Target, a bacterial DUF433 domain-containing protein: MAETKERKIIRTEHPHIVKVEGVCGGREVIIGTRIPVWLIANFWKMGMKPEEIAEEYDLPLSQIFDALSYYLDHKDEIERQIEENRFPPGFPDEWEQIEEGVWVWRPKQKG

Starting minibinder, 71 residues: SMSYKELRAEIRKALLTIQSDDENKKLLNAIVKEGVADYFPGQEPTLKEDLKGRVYFFHFPASDAELLVRV

Folding the sequences together gives this model.
């Protein structure tokens, strides 16, 4: 019998927020998803309303608020995660946007 | 290949599943390979970082190019 069904789940004090072995590097996620709390927090910090986040990810609004509540209870840690996931150096100036939300960086070629 | 709207939708579907980082990497590489084939014909992407900065980063070893897709 394979062990693929048994990943360690660490529950938090927030009912919808868990850590799952091998998912998002063990960072806090919304239960049943790969959606990390730091991503939800970052959208909210950038001005996205909780209702819009819930609709964007097809998640119950209660889970979005729970993630934001977790963020506020663990602000230093979640902000460190946001910083670890910041855009690369030189973005967007050295990148070419090929579609909305899609960018390419290519090494320079000799002419 | 896929439009950006289709590419983003496929990547976002993966966020709603509970898959290991290894399984997620395989899934995303396959989606991106098909989705951006017009820009990187015949090239195999590899996910560099999972959900980096609201985006996924992919590297194409054949050209040393990098691709960034906003989720």
């Amino acid at each position: 019998m394979a062990e693929t069904k048994e990943r360690k789940i660490i529950r938090t004090e927030h009912p919808h927020i868990v850590k799952v072995e091998g998912v998002c590097g063990g960072r806090e996620v919304i239960i049943g998803t790969r959606i990390p709390v730091w991503l939800i927090a970052n959208f909210w910090k950038m001005g996205m309303k909780p209702e819009e986040i819930a609709e964007e990810y097809d998640l119950p609004l209660s889970q979005i608020f729970d993630a934001l509540s977790y963020y506020l209870d663990h602000k230093d840690e979640i902000e460190r995660q946001i910083e670890e996931n910041r855009f690369p150096p030189g973005f967007p100036d050295e990148w070419e946007q090929i579609e909305e939300g899609v960018w390419v960086w290519r090494p320079k070629q000799k002419g | 290949s896929m439009s950006y709207k289709e590419l983003r939708a496929e990547i976002r579907k993966a966020l709603l599943t509970i898959q290991s980082d290894d399984e997620n990497k395989k899934l995303l590489n396959a989606i991106v390979k098909e989705g951006v084939a017009d820009y990187f014909p015949g090239q195999e992407p590899t996910l560099k970082e999972d959900l980096k900065g609201r985006v996924y980063f992919f590297h194409f070893p054949a050209s040393d190019a990098e691709l960034l897709v906003r989720v």

The site spanned the target's loops around Gly22 and Arg34, a helical patch at Glu56, a hydrophobic surface around Phe87 and Trp95, and the strand from Val102 to Trp105. The binder met it with two helices, two strands and their loops, its second strand pairing with the target's. All structures and binding outcomes here were computed by prediction, and none was measured experimentally. Each candidate carried binder substitutions made in the current lead, initially the starting design.

What aspartate 21 to alanine did to predicted binding was weaken it. In the binder's second helix, Asp21 had formed a salt bridge with target Arg34 and hydrogen bonds to the backbone of target Cys24 and Gly25. A methyl side chain could supply neither, and the candidate could not be placed reliably.

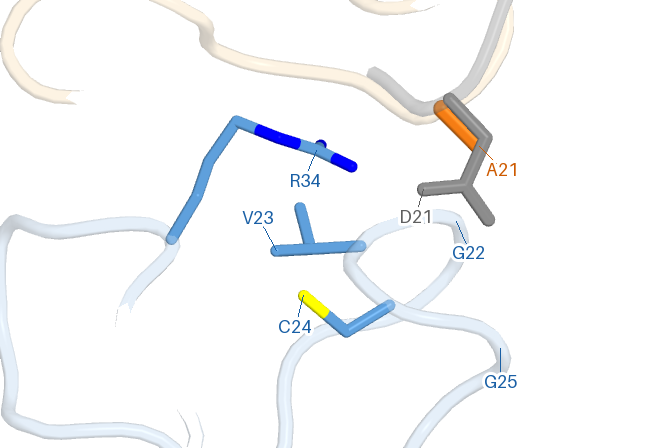
Aspartate 21 to alanine near target Gly22 to Gly25 and Arg34, with the old side chain gray, the new one orange and target residues blue. Throughout, dashed lines are the polar contacts of just the one model drawn; a bond that most other predictions lack is treated as absent in the text.

Engineered into the current lead, threonine 17 to tyrosine loosened predicted binding. This loop threonine had only grazed target Thr33 and Arg34. The ring may have been too bulky for the loop, but no dependable pose emerged to show it.

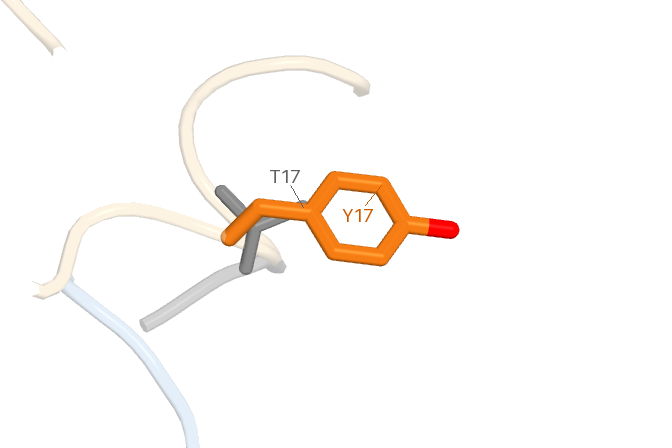
Threonine 17 to tyrosine, overlaid on the earlier pose, with no target residue close enough to draw.

With leucine 16 to glycine and leucine 67 to phenylalanine, modelled binding seemed weaker than for the current lead. Both leucines had made only light contact, near target Ile35 and Val102 respectively. Glycine might have destabilized the first helix, though the pose was uncertain and neither substitution was isolated.

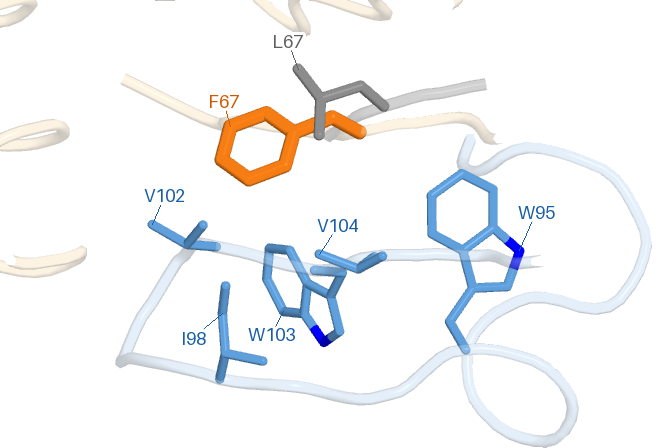
Leucine 67 to phenylalanine beside target Trp95, Ile98 and Val102 to Val104.

The short version for threonine 17 to tryptophan with glutamate 66 to valine: worse predicted binding. Binder Glu66, in the second strand, had lain against target Trp95 and Trp105, which a short valine might cover less well. A large ring at position 17 was again suspect, but the candidate had no clear placement.

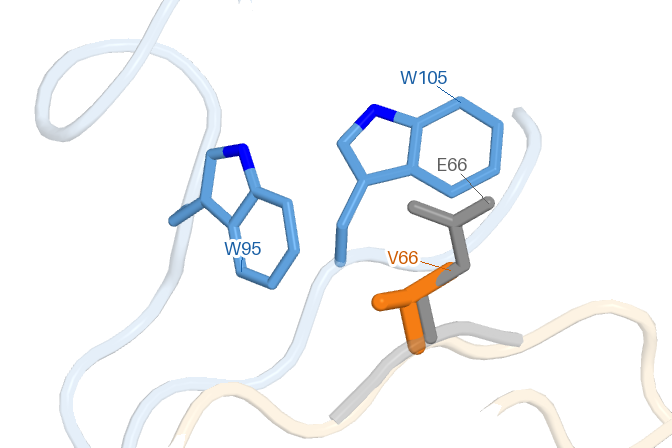
Glutamate 66 to valine on the earlier pose, with target Trp95 and Trp105.

Phenylalanine 40 to valine yielded a binder expected to grip far less firmly than the current lead. The loop phenylalanine had rested on target Val104 and Arg106. Valine probably lacked the reach to replace it, and this change alone left the pose unresolved.

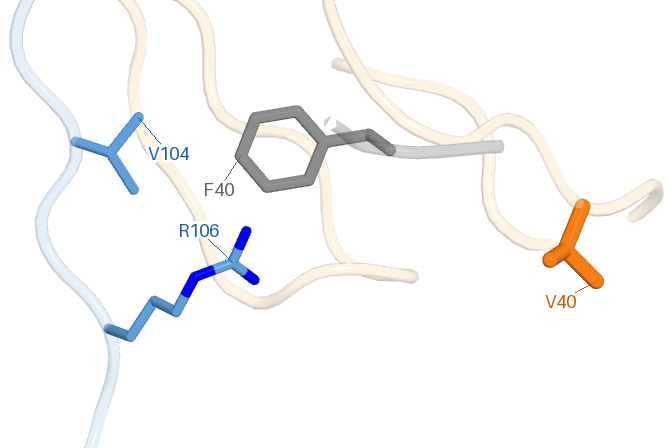
Phenylalanine 40 to valine on the earlier pose, with target Val104 and Arg106.

Together, tyrosine 4 to arginine, arginine 8 to asparagine, aspartate 21 to leucine and phenylalanine 40 to tyrosine greatly weakened predicted binding. The binder gave up the charges that had paired Arg8 with target Glu56 and Asp21 with target Arg34. That was a plausible cause, although four changes and no trustworthy pose prevented a firm attribution.

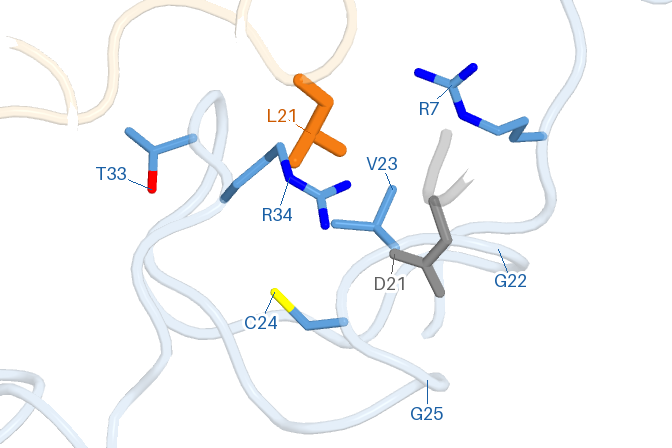
Aspartate 21 to leucine on the earlier pose, near target Gly22 to Gly25 and Arg34.

Introduced at the binder's C-terminus, valine 71 to isoleucine loosened modelled binding. Neither residue held a steady target contact. Binder Leu51 lost its packing against target Pro36, but nothing local explained the decline.

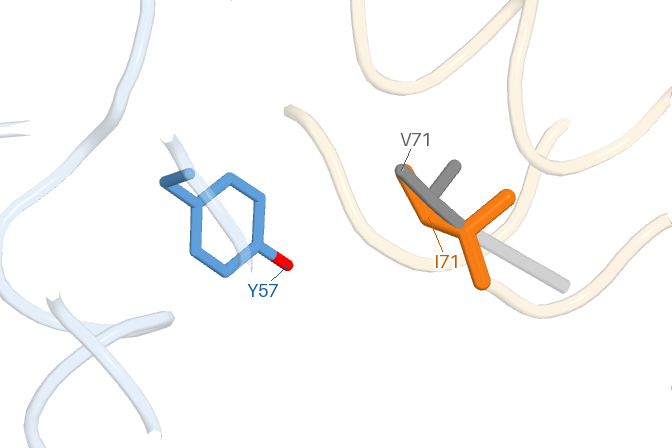
Valine 71 to isoleucine, with target Tyr57.

For arginine 12 to tyrosine with alanine 65 to glutamate, computed binding strength was far below the current lead's. Binder Arg12 had formed a salt bridge from the first helix to target Glu56, while binder Ala65 had touched target Arg106. Losing the charge pair may have mattered most, though the new complex was too uncertain to tell.

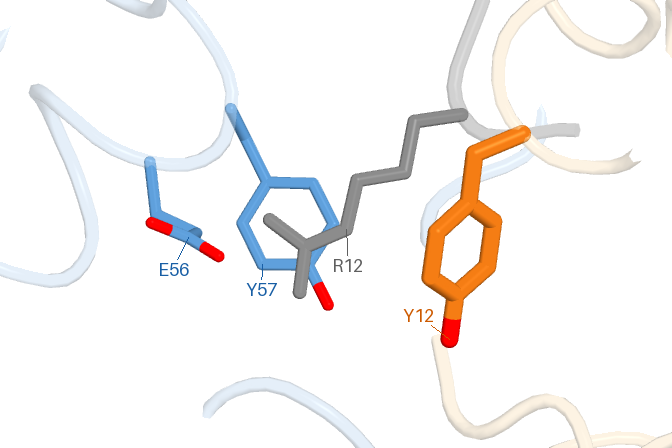
Arginine 12 to tyrosine on the earlier pose, with target Glu56 and Tyr57.

The prediction for tyrosine 4 to arginine, arginine 12 to lysine, aspartate 50 to glutamate and leucine 68 to glycine: much better binding. Binder Arg4 hydrogen-bonded to the backbone of target Ile98, where tyrosine had only packed nearby. Binder Lys12 and Glu50 kept the salt bridges to target Glu56 and Arg34, respectively.

Binder Gly68 shed leucine's packing against target Pro88, Phe91, Trp95 and Trp103 but kept the backbone pairing with Trp103. Elsewhere, binder Leu7 and Arg8 gained contacts with target Val102 and Gly101. Less bulk may have let the binder settle better, though no single substitution could be credited. This candidate became the current lead.

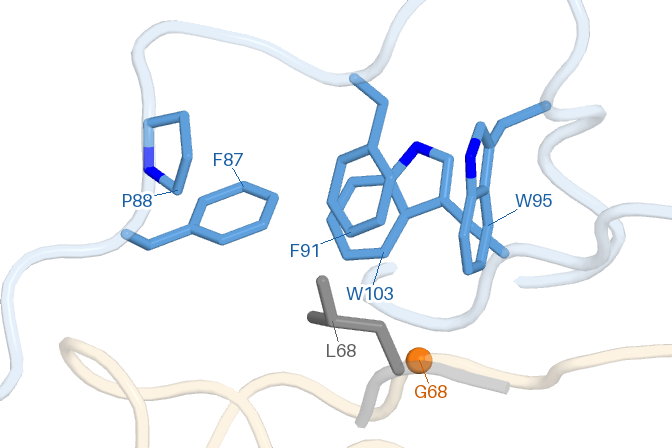
Leucine 68 to glycine among target Phe87, Pro88, Phe91, Trp95 and Trp103.

Asparagine 24 to leucine, arginine 54 to asparagine, glutamate 66 to leucine and valine 71 to isoleucine gave a binder predicted to hold less firmly than the current lead. The first three positions kept their partners, and the binder's Ile71 backbone gained a hydrogen bond to target Tyr57. However, binder Thr17 and Ser20 lost backbone hydrogen bonds to target Arg34, suggesting a disturbed fit around that arginine.

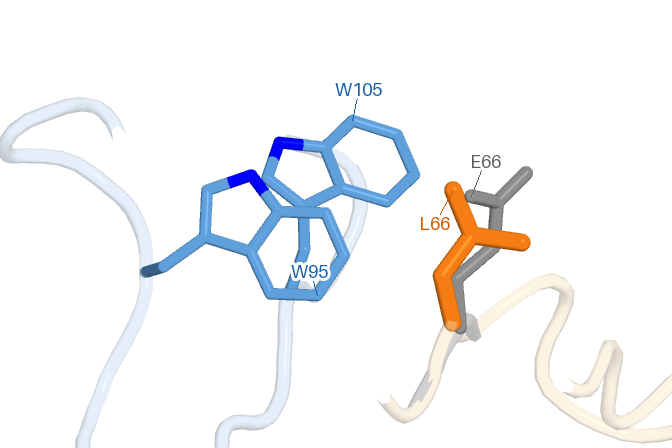
Glutamate 66 to leucine against target Trp95 and Trp105.

The effect of arginine 4 to threonine, leucine 16 to histidine, serine 20 to tryptophan and aspartate 21 to tyrosine was to weaken predicted binding sharply. Binder Tyr21 retained none of the aspartate's polar network, the pose shifted, and binder Leu15 came away from target Arg34, Ile35 and Tyr57. Two large rings seemed poorly suited to a spot built on short polar groups.

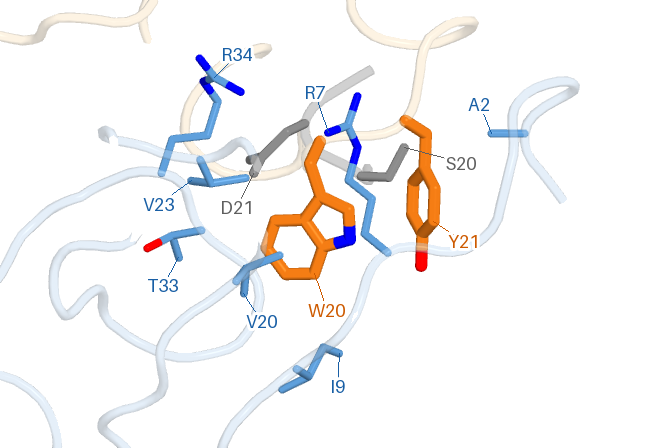
Aspartate 21 to tyrosine and serine 20 to tryptophan, with the old binder overlaid on the new pose, near target Val20, Val23 and Arg34.

Engineered alone into the current lead, arginine 54 to asparagine tightened predicted binding. Both loop residues leaned on target Phe43, while binder Phe57 exchanged contact with target Phe87 for Pro88. The smaller, neutral side chain may have eased the seating of the adjoining strand. It was carried forward, and its earlier setback seemed attributable to the accompanying changes.

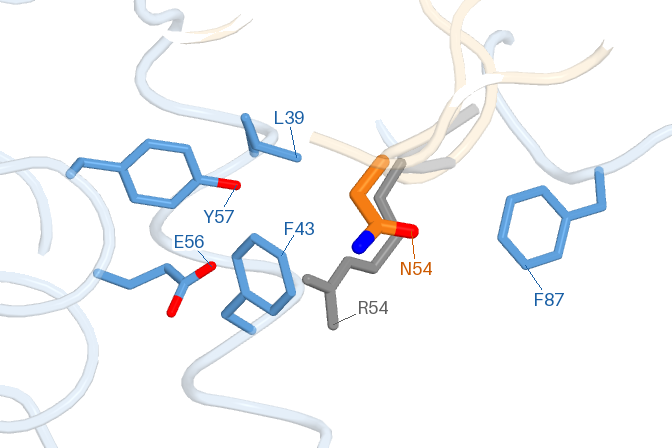
Arginine 54 to asparagine among target Leu39, Phe43, Glu56, Tyr57 and Phe87.

With phenylalanine 40 to aspartate and arginine 70 to lysine, modelled binding looked far weaker than for the current lead. Binder Asp40 lost the ring's contacts with target Val104 and Arg106, binder Lys70 lacked arginine's salt bridge to target Glu100, and the pose moved. Given the valine result at position 40, the missing ring was the likelier cause.

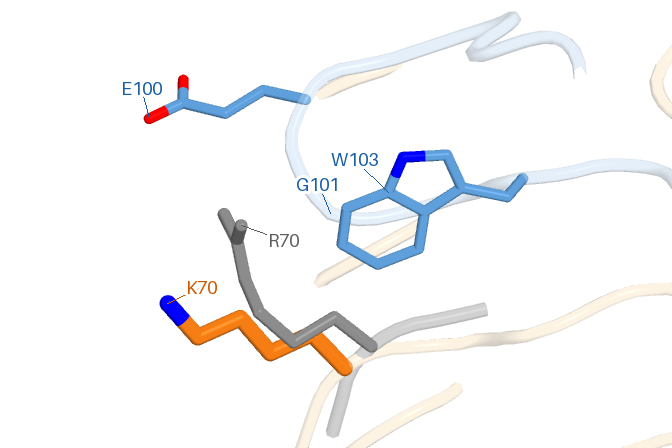
Arginine 70 to lysine, with target Glu100, Gly101 and Trp103.

The short version for glutamine 19 to serine, aspartate 21 to phenylalanine, asparagine 54 to phenylalanine and valine 55 to aspartate: far worse predicted binding. No reliable pose was found. Besides removing binder Asp21, the candidate put a charge where binder Val55 had nestled against target Phe87 and Phe91, probably a costly place to bury one.

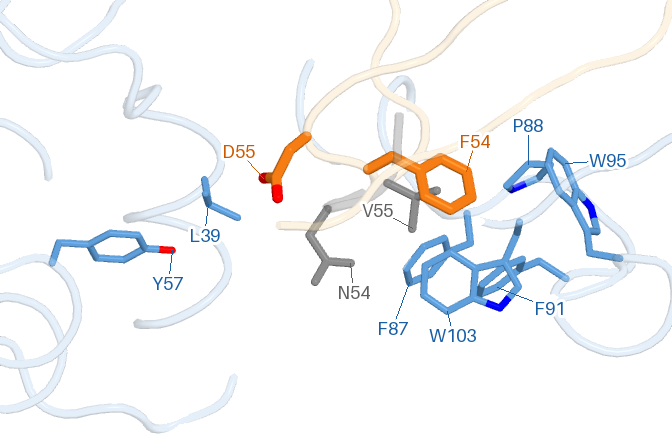
Asparagine 54 to phenylalanine and valine 55 to aspartate, near target Leu39, Tyr57, Phe87 and Phe91.

Threonine 17 to isoleucine with arginine 70 to lysine yielded a binder expected to grip more firmly, and it became the current lead. Binder Ile17 only brushed target Arg34, but binder Glu50 regained a salt bridge to that residue. Binder Lys70 kept its backbone pairing with target Gly101 without bridging to Glu100. These contacts did not clearly explain the gain, though the result further implicated position 40 in the earlier lysine candidate.

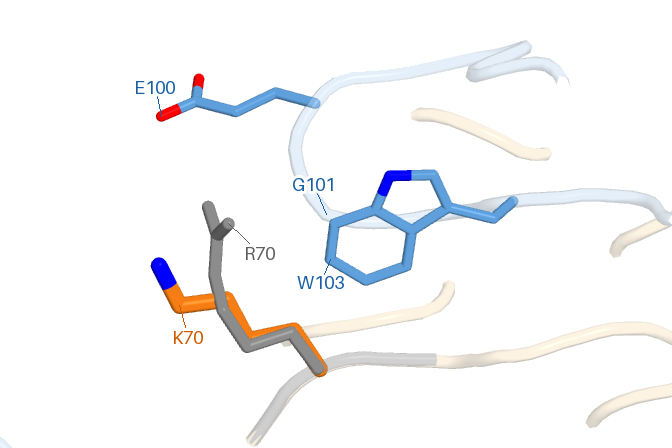
Arginine 70 to lysine beside target Glu100, Gly101 and Trp103.

What arginine 4 to tyrosine, lysine 5 to glutamate, asparagine 24 to valine and glutamate 66 to leucine did to computed binding was weaken it greatly. Binder Leu66 preserved the strand contacts, but positions 4 and 24 lost their hydrogen bonds to target Ile98 and Arg34. Packing alone apparently did not compensate. Binder Glu5 made no lasting contact.

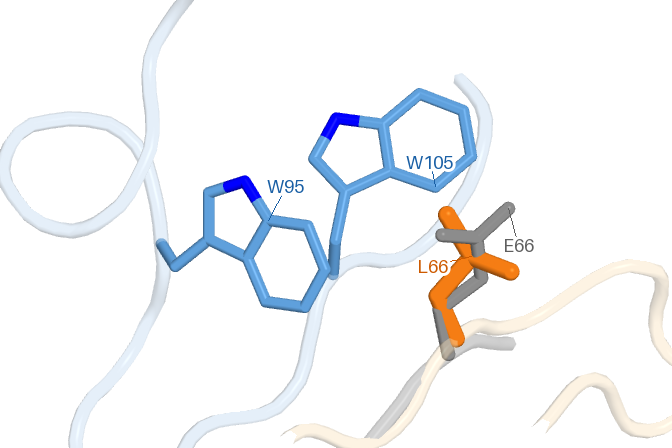
Glutamate 66 to leucine, with target Trp95 and Trp105.

Built into the current lead, arginine 4 to asparagine, glutamine 19 to tryptophan, leucine 67 to phenylalanine and glycine 68 to valine loosened predicted binding severely. Binder Val68 added packing against target Phe91, Trp95 and Trp103. Binder Phe67 reached target Val104, while binder Tyr39 and Phe40 lost contact with it. A bulkier strand may have displaced more useful interactions, although the hydrogen bond to target Ile98 also disappeared.

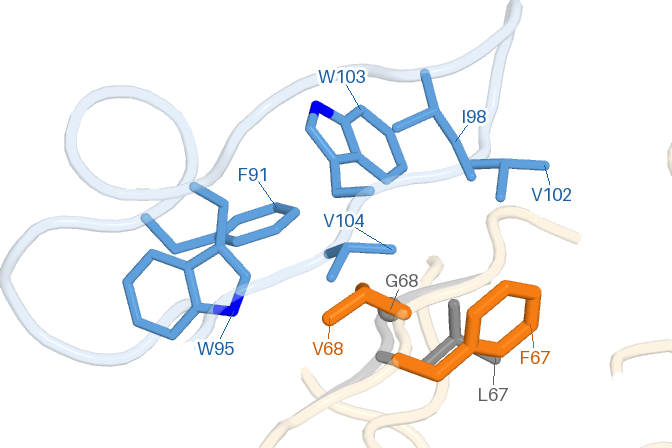
Glycine 68 to valine and leucine 67 to phenylalanine, near target Phe91, Trp95, Trp103 and Val104.

For isoleucine 17 to threonine, glutamine 19 to methionine, glutamate 66 to phenylalanine and lysine 70 to arginine, predicted binding seemed about level with the current lead, which was retained. Binder Met19 and Phe66 kept their predecessors' contacts, including the backbone hydrogen bonds. Binder Thr17 bonded to the backbone of target Arg34 and binder Arg70 bridged to target Glu100, without evident net benefit.

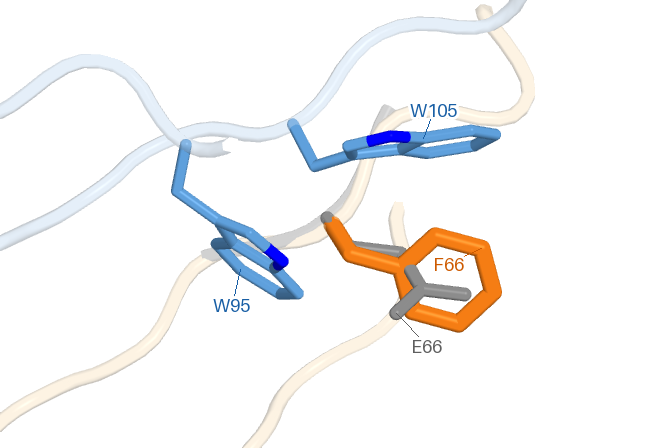
Glutamate 66 to phenylalanine against target Trp95 and Trp105.

The prediction for asparagine 24 to valine with lysine 70 to arginine: much worse binding. Binder Val24 still touched target Arg34 but lacked asparagine's hydrogen bond, and binder Glu50 lost its salt bridge there too. Binder Arg70 made the same contacts as lysine and had been tolerated before, so position 24 was the likelier cause.

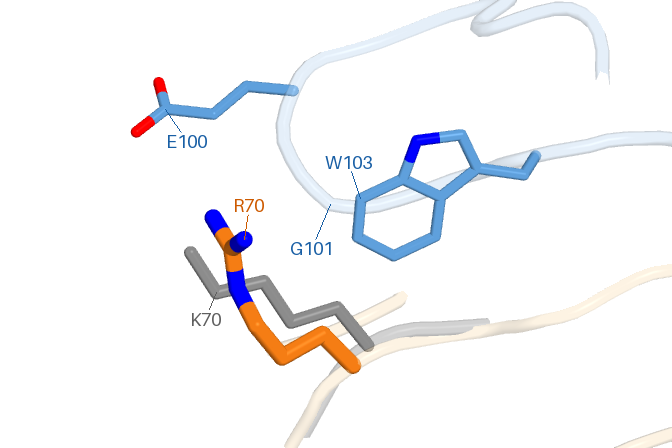
Lysine 70 to arginine, with target Glu100, Gly101 and Trp103.

The best design overall, predicted to bind far better than the start and with a confidently modelled interface, carried Arg4, Lys12, Ile17, Glu50, Asn54, Gly68 and Lys70.

Its sequence: SMSRKELRAEIKKALLIIQSDDENKKLLNAIVKEGVADYFPGQEPTLKEELKGNVYFFHFPASDAELGVKV

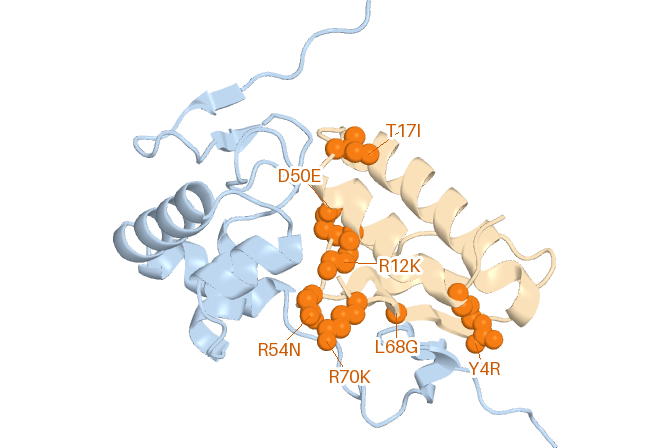
The final complex, with the target pale blue, the binder pale orange and side chains that differ from the start as orange spheres.

The predictions favored a binder that surrounded target Arg34 with polar partners: aspartate at 21, asparagine at 24 and an acidic residue at 50, supported by backbone hydrogen bonds from positions 15 and 19. They also favored phenylalanine at 40 against target Val104 and asparagine over arginine at 54. Evidence from combined substitutions pointed to arginine at 4, a positive charge at 12 facing target Glu56, and a hydrophobic residue at 55.

Binder positions 66, 68 and 70 paired with the target through their backbones, with glycine at 68 in the best candidates and some latitude at 66. The predictions disfavored nonpolar replacements at 21 or 24, large rings at 17, loss of the ring at 40 and, less certainly, added bulk at 67 and 68. Extra packing did not improve predicted binding when it came at the expense of these anchors.